Interviewer: The target is a YCII-related domain-containing protein from Corynebacterium: MKYFAVHYQYADESPEIVALRPVHREWLAALGAADQLVGSGPYTDGQGGALIIIRLPETATVSDAEELMDEDPFSREKALEGRSIREWNPVLNVFRSPDEDLN

The starting antibody Fv is: VH: EVQLVESGGGLIQPGGSLRLSCVVSGFGFFIPRLSWIRQAPGKGLEWVSVIRFAGFINYADSVKGRFTISRDSSQNTLYLQMNSLRAEDTAVYYCARSGVRREAWGQGTLVTVSS VL: DIQMTQSPSPLSASVGDRVTITCQASQDIRSVLNWYQQKPGKAPKLLIHDASSLQAGVPSRFSGSGSGTDFTFTISSLQPEDIATYYCQQDSFRTVTFGGGTKVEIK

A model of the two together, with the target as the first chain:
Amino acid sequence: MKYFAVHYQYADESPEIVALRPVHREWLAALGAADQLVGSGPYTDGQGGALIIIRLPETATVSDAEELMDEDPFSREKALEGRSIREWNPVLNVFRSPDEDLN
Amino acid sequence: EVQLVESGGGLIQPGGSLRLSCVVSGFGFFIPRLSWIRQAPGKGLEWVSVIRFAGFINYADSVKGRFTISRDSSQNTLYLQMNSLRAEDTAVYYCARSGVRREAWGQGTLVTVSS
Amino acid sequence: DIQMTQSPSPLSASVGDRVTITCQASQDIRSVLNWYQQKPGKAPKLLIHDASSLQAGVPSRFSGSGSGTDFTFTISSLQPEDIATYYCQQDSFRTVTFGGGTKVEIK
Repeated sequence: MKYFAVHYQYADESPEIVALRPVHREWLAALGAADQLVGSGPYTDGQGGALIIIRLPETATVSDAEELMDEDPFSREKALEGRSIREWNPVLNVFRSPDEDLN
Repeated sequence: EVQLVESGGGLIQPGGSLRLSCVVSGFGFFIPRLSWIRQAPGKGLEWVSVIRFAGFINYADSVKGRFTISRDSSQNTLYLQMNSLRAEDTAVYYCARSGVRREAWGQGTLVTVSS
Repeated sequence: DIQMTQSPSPLSASVGDRVTITCQASQDIRSVLNWYQQKPGKAPKLLIHDASSLQAGVPSRFSGSGSGTDFTFTISSLQPEDIATYYCQQDSFRTVTFGGGTKVEIK
């Protein structure tokens, strides 16, 4: 698996982000069901934005990750002030469901 | 090199049913969004339906309740089940991979709904 | 569904003319507006995405502008190969709507 760190930029109190958050979270849950979401959450330092960690097949590129994240309601509705995606290597243990690989 | 090939068009009577297929080839591992768009002879483009990778589906009001979009989870094949067909459904039906990075359209398949 | 109203339709112009096509959305769509070209007998081709961003390989005489509800597509100097029908399209997460199209013809 190849991993990507996705950084979203948006104002903490953005009305567009608040309005879209329910459908954005539905979209993220569907990525989770497709085993493509490792974790997601807003930054809590008052500056807004979020971190999303995704995983794709080993042959994937940043361009593939960009195309996937373009379908996020936040991206579709142009609610983000910015976005950056970087390939990421999970050197230590990553988020896993305990039931997926332990048995 | 992305290719989309529609099939399943033909002549059908009003009230009939028809299933269109779109085989998508030349893709990598991921296809985020697939759409059906139709064009009646001599008329403009009309969006029919979309299916997104996460399984989100939407329909144009004109076909809602009559048409069903679906995707084979193991294949890059898109389907459009069309029921209760009407004369106004007569059109060339295109499948398209909509997206600014890898936008592509098929050549279309003709559906004619006529007595 | 969001309504997209496109004008003029049709349009006749001479080679070298500046051609302007407008598109109006029934509600605020921010910049989520694309422009397509369809030549006779061919599938549509995306020219401009997100109101003003030109697709790779598209000639620089094509441009787009606008946001919210009012959008403009411009061909700065019409060429013979630009004979086509042009469509605006809103492309939100939920729905997709095309404008009625503008057929551009050479006088």

Where do they meet?

Designer: On a mostly helical face with an acidic stretch from Asp64 to Glu71, a hydrophobic patch around Trp27 and Leu31, and a mixed-charge segment, Arg76 to Lys78. Binder residues carry HC or LC for heavy or light chain, numbered sequentially along each; unmarked residues are the target's. Every structure and binding outcome here is predicted from a modelled interface, not measured.

Interviewer: What happens in the first round, with HC p.Ile31Val and LC p.Phe93Leu?

Designer: Predicted affinity increases, and both mutations are kept. LC Leu93 still lies against Pro73 and Arg76, loses Val23, and trades a backbone hydrogen bond to Glu77 for packing. HC position 31 has no steady contact before or after, and neither mutation can be credited alone.

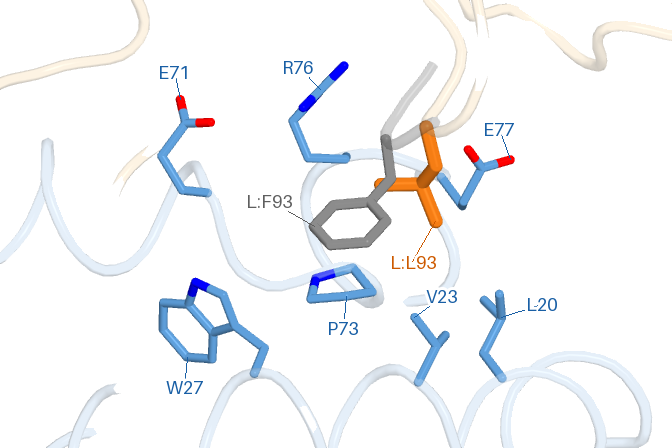
LC p.Phe93Leu near Val23, Pro73, Arg76 and Glu77, with the old side chain gray, the new one orange and target residues blue. Throughout, dashed lines are the polar contacts of just the one model drawn; the text counts only contacts that most of the models share.

Interviewer: And HC p.Arg33Asp with HC p.Phe53Thr?

Designer: A predicted loss against the best design so far, so neither stays. HC Asp33 pairs with Arg76, but puts negative charge beside Glu71, the arginine's former salt-bridge partner. HC Thr53 loses the ring's contacts with Leu31 and Leu68.

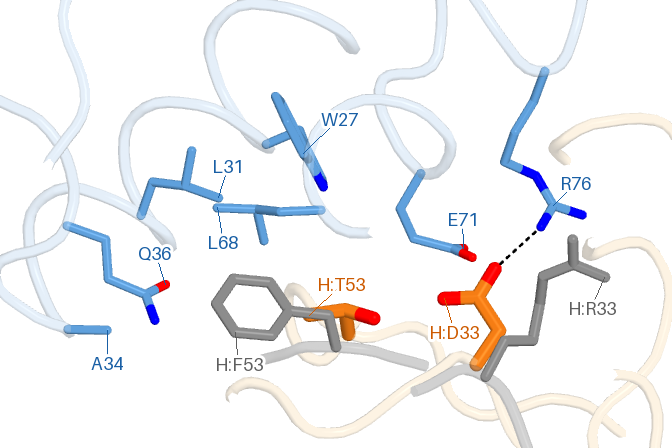
HC p.Arg33Asp and HC p.Phe53Thr near Leu31, Leu68, Glu71 and Arg76.

Interviewer: What about HC p.Arg97Leu and LC p.Asp50Ser?

Designer: Predicted affinity decreases sharply, and the pair is dropped. HC Leu97 cannot form the salt bridge to Glu67, and LC Ser50 replaces the one to Lys78 with a backbone hydrogen bond. HC Arg102 also loses Asp64, so charge pairing probably matters here.

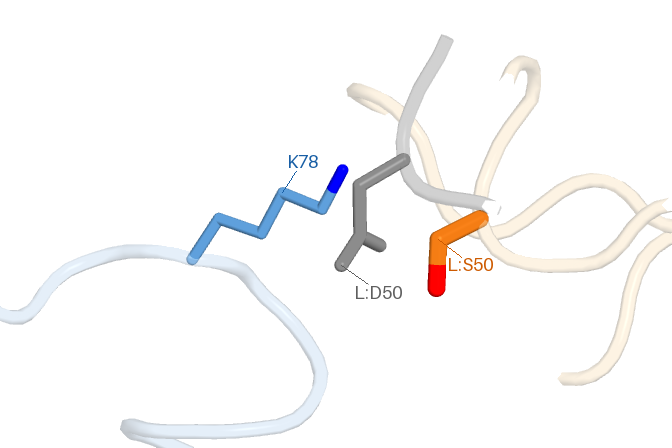
LC p.Asp50Ser beside Lys78.

Interviewer: How do HC p.Gly28Leu and LC p.Arg30Lys fare?

Designer: They give a predicted gain and carry forward. HC Leu28 grazes Asp64, where glycine had no steady contact, while LC Lys30 preserves the salt bridges to Glu16 and Glu77. Contacts shift elsewhere too, but none clearly explains the result.

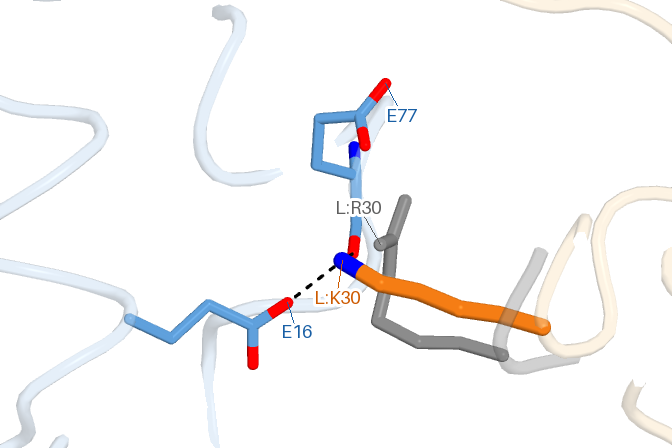
LC p.Arg30Lys with Glu16 and Glu77.

Interviewer: Next, HC p.Phe29Ile and HC p.Pro32Arg?

Designer: The model finds this variant much less likely to bind, and it is discarded. HC Phe29 had rested on Pro57, Ala60 and Asp64, and HC Pro32 on Glu67 and Leu68. The variant cannot be placed reliably, so a change in loop shape on losing the rigid proline is only a guess.

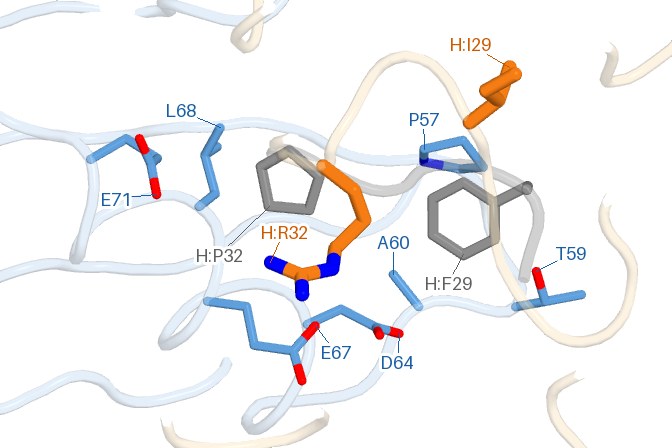
HC p.Phe29Ile and HC p.Pro32Arg with Pro57, Ala60, Asp64, Glu67 and Leu68.

Interviewer: What do HC p.Arg52Asn and HC p.Phe53Gly do?

Designer: Predicted affinity increases, making this the best design so far. HC Asn52 touches Glu71 without the old salt bridge, but no longer holds positive charge near Arg76. HC Gly53 gives up the ring's packing on Leu31 and Ala34 and only brushes Gln36 and Leu68. Meanwhile HC Leu28 settles onto Pro57, Ala60 and Asp64. Less bulk and repulsion may let the loops seat better.

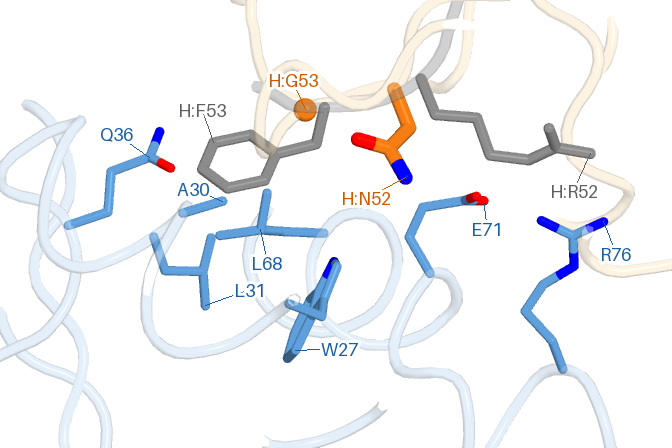
HC p.Arg52Asn and HC p.Phe53Gly near Leu31, Gln36, Leu68, Glu71 and Arg76.

Interviewer: And HC p.Phe56Leu with LC p.Val32Ile?

Designer: A predicted gain, so both are retained. HC Leu56 keeps Trp27 and Ala30 while leaving the acidic Glu26. The longer LC Ile32 reaches Glu77 as well as Lys78. Either could reflect a better aliphatic fit.

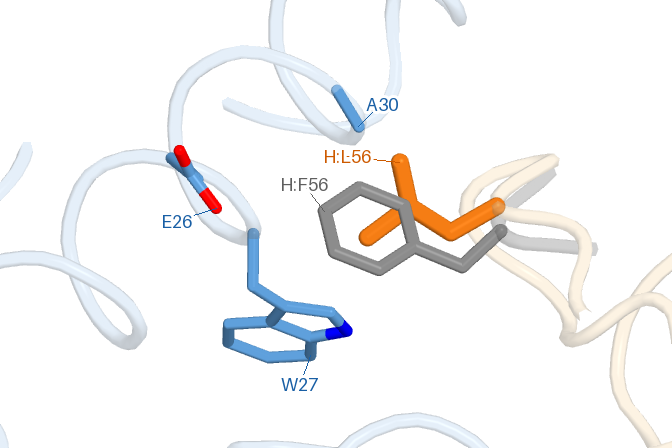
HC p.Phe56Leu beside Glu26, Trp27 and Ala30.

Interviewer: What follows from HC p.Pro32Glu and HC p.Arg33Ile?

Designer: A large predicted loss, and both are rejected. No dependable pose emerges to explain it. However, isoleucine cannot replace the salt bridge from HC Arg33 to Glu71, and a glutamate where proline skimmed Glu67 could be repelled.

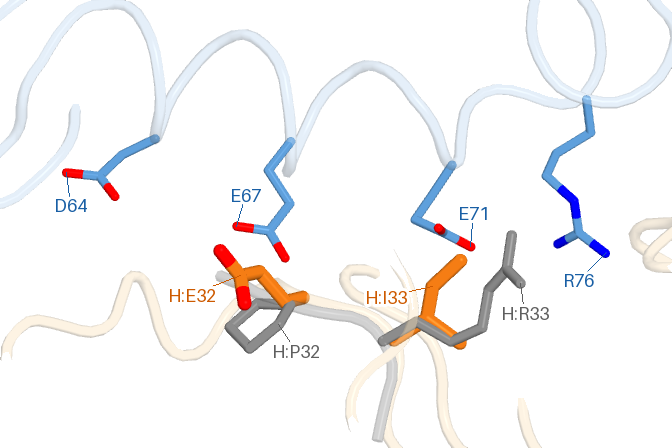
HC p.Pro32Glu and HC p.Arg33Ile laid onto the earlier design's pose, near Glu67, Glu71 and Arg76.

Interviewer: How about HC p.Leu56Gln and HC p.Arg101His?

Designer: Predicted affinity decreases, so the best design so far stands. HC Gln56 still meets Trp27 and Ala30, but HC His101 loses the salt bridges to Glu66 and Asp70. Histidine, shorter and mostly neutral, plausibly suits those acids poorly.

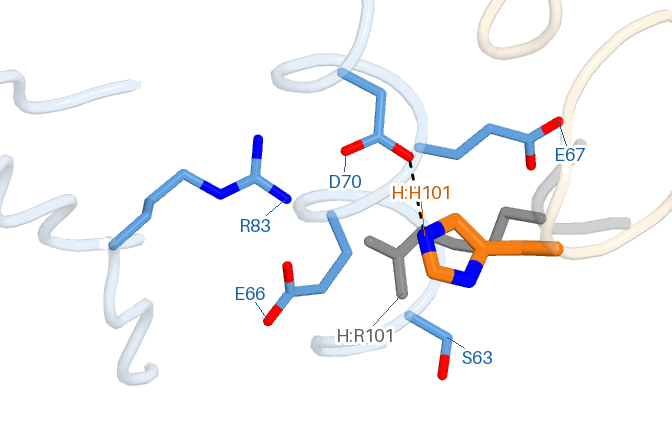
HC p.Arg101His near Glu66, Glu67 and Asp70.

Interviewer: Then HC p.Phe30Val with HC p.Ala54Ser?

Designer: By the model, it is less likely to bind, and is set aside. The pose shifts: HC position 30 moves from Pro57 to Glu67, Leu68 and Glu71, and HC Leu28 loses its packing. Polar HC Ser54 only skims the surface, whereas alanine sat against Ala30 and Leu31, suggesting a poorer hydrophobic fit.

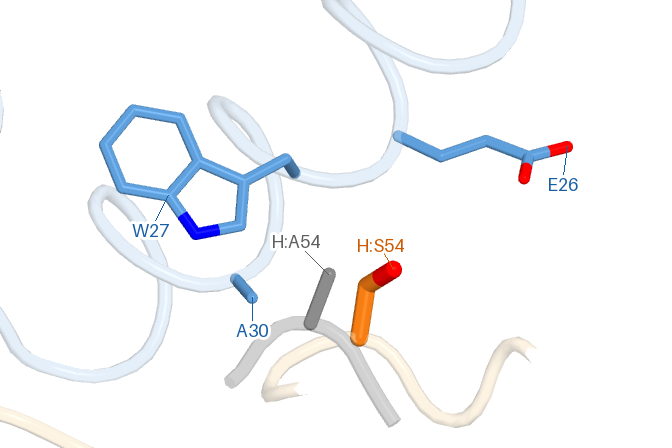
HC p.Ala54Ser near Glu26, Trp27 and Ala30, with the old binder laid onto the new pose.

Interviewer: What of LC p.Ile32Tyr and LC p.Leu93Trp?

Designer: This round brings a predicted loss, and neither is kept. LC Tyr32 gains a hydrogen bond to the Glu77 backbone as LC Lys30 loses its own. LC Trp93 reaches Val23 but leaves Pro73. The larger rings seem to exchange contacts without improving the fit.

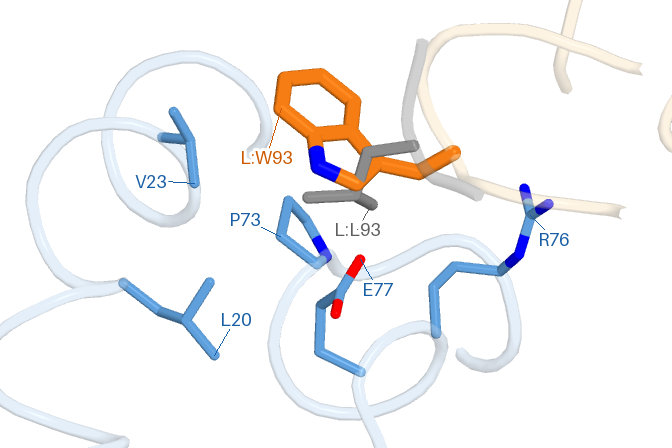
LC p.Leu93Trp near Val23, Pro73, Arg76 and Glu77.

Interviewer: And HC p.Gly53Lys with HC p.Leu56Phe?

Designer: Predicted affinity decreases steeply, so both are dropped. HC Lys53 lies against Ala30 and Leu31, but the binder shifts. HC Phe56 lacks leucine's contacts with Trp27 and Ala30, and HC Leu28 leaves its patch. Phenylalanine did reach Trp27 and Ala30 earlier, so its fit probably depends on its neighbours.

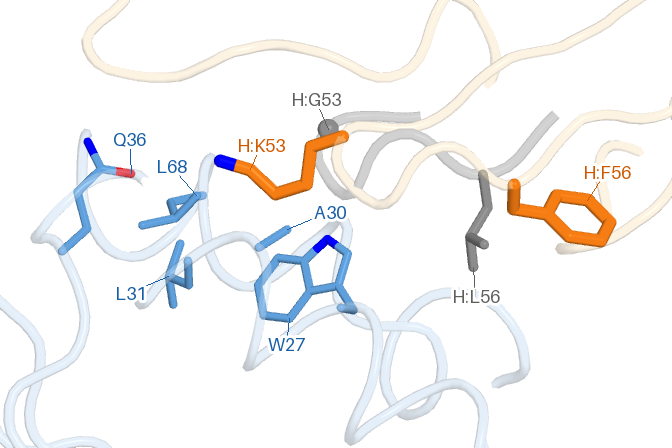
HC p.Gly53Lys and HC p.Leu56Phe near Trp27, Ala30 and Leu31, with the old binder laid onto the new pose.

Interviewer: How do HC p.Pro32Arg and HC p.Gly53Met compare?

Designer: They give a large predicted loss and go no further. HC Arg32 touches Glu67 without a salt bridge. HC Met53 adds hydrophobic packing on Trp27, Leu31 and Leu68, yet HC Leu28 loses Pro57 and Ala60, and HC Val31 loses Asp64. The added bulk may unseat their loop.

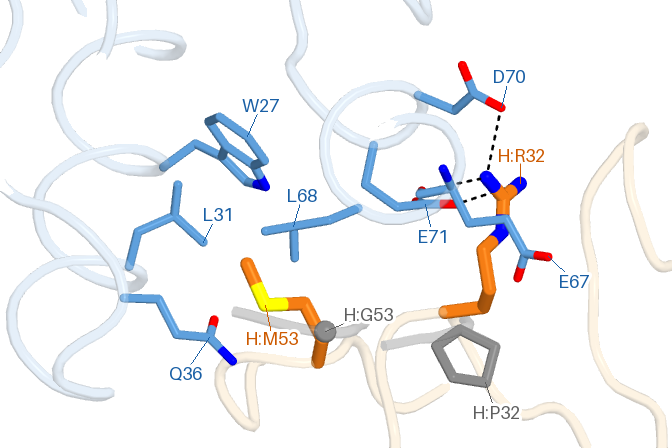
HC p.Pro32Arg and HC p.Gly53Met near Trp27, Leu31, Glu67 and Leu68.

Interviewer: What happens with HC p.Arg101Leu and LC p.Ser92Asn?

Designer: Binding becomes much less likely in the model, and neither stays. HC Leu101 has no steady contact, forfeiting the salt bridges to Glu66 and Asp70 as histidine did. LC Asn92 also loses serine's backbone hydrogen bond to Arg76, so both mutations may contribute.

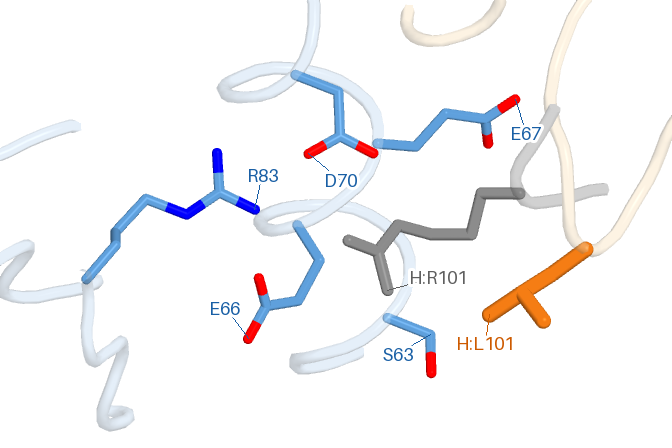
HC p.Arg101Leu near Glu66, Glu67 and Asp70.

Interviewer: And HC p.Gly53Asn with LC p.Leu93Ile?

Designer: Predicted affinity decreases, leaving the best design so far unchanged. LC Ile93 adds Val23 and a backbone hydrogen bond to Glu77, and HC Asn53 meets Ala30. But the pose shifts and HC Leu28 again loses its patch, which may outweigh those additions.

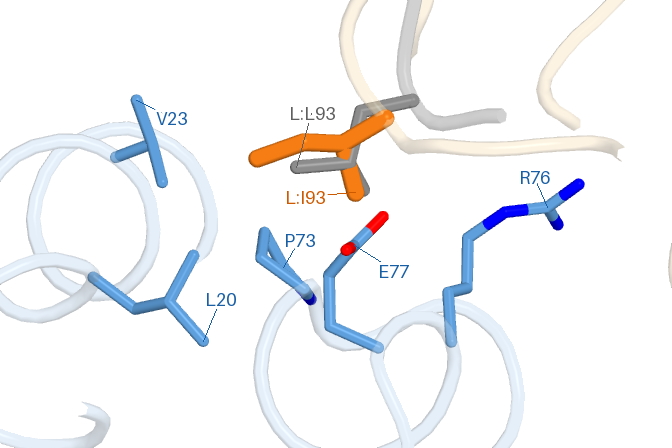
LC p.Leu93Ile near Val23, Pro73, Arg76 and Glu77.

Interviewer: Which design is best overall?

Designer: The one from round seven: VH: EVQLVESGGGLIQPGGSLRLSCVVSGFLFFVPRLSWIRQAPGKGLEWVSVINGAGLINYADSVKGRFTISRDSSQNTLYLQMNSLRAEDTAVYYCARSGVRREAWGQGTLVTVSS VL: DIQMTQSPSPLSASVGDRVTITCQASQDIKSILNWYQQKPGKAPKLLIHDASSLQAGVPSRFSGSGSGTDFTFTISSLQPEDIATYYCQQDSLRTVTFGGGTKVEIK

It carries HC p.Gly28Leu, p.Ile31Val, p.Arg52Asn, p.Phe53Gly and p.Phe56Leu, plus LC p.Arg30Lys, p.Val32Ile and p.Phe93Leu. Its predicted gain over the start is large, and its interface is confidently modelled.

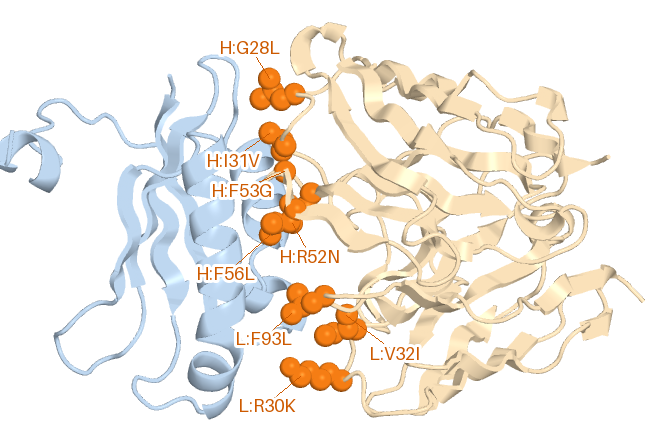
The final complex, with the target pale blue, the binder pale orange and side chains that differ from the start as orange spheres.

Interviewer: So what does this target want from a binder?

Designer: Mutations come in pairs here, so single-position preferences are inferences. The predictions favor arginines at HC 33, 97, 101 and 102 facing the acidic stretch. They also favor a positive LC 30 for Glu16 and Glu77, with LC Asp50 and LC Asp91 pairing with Lys78 and Arg76.

Around those charges, they favor modest aliphatic side chains: HC Leu28 on Pro57 and Ala60, HC Val31 on Leu68, HC Ala54 and HC Leu56 on the hydrophobic patch, LC Ile32 on Glu77 and Lys78, and LC Leu93 on Pro73. They favor keeping HC Pro32 and HC Gly53, although both hardly touch the target. They disfavor removing the remaining salt bridges, or adding bulk that gains a local contact while displacing HC Leu28.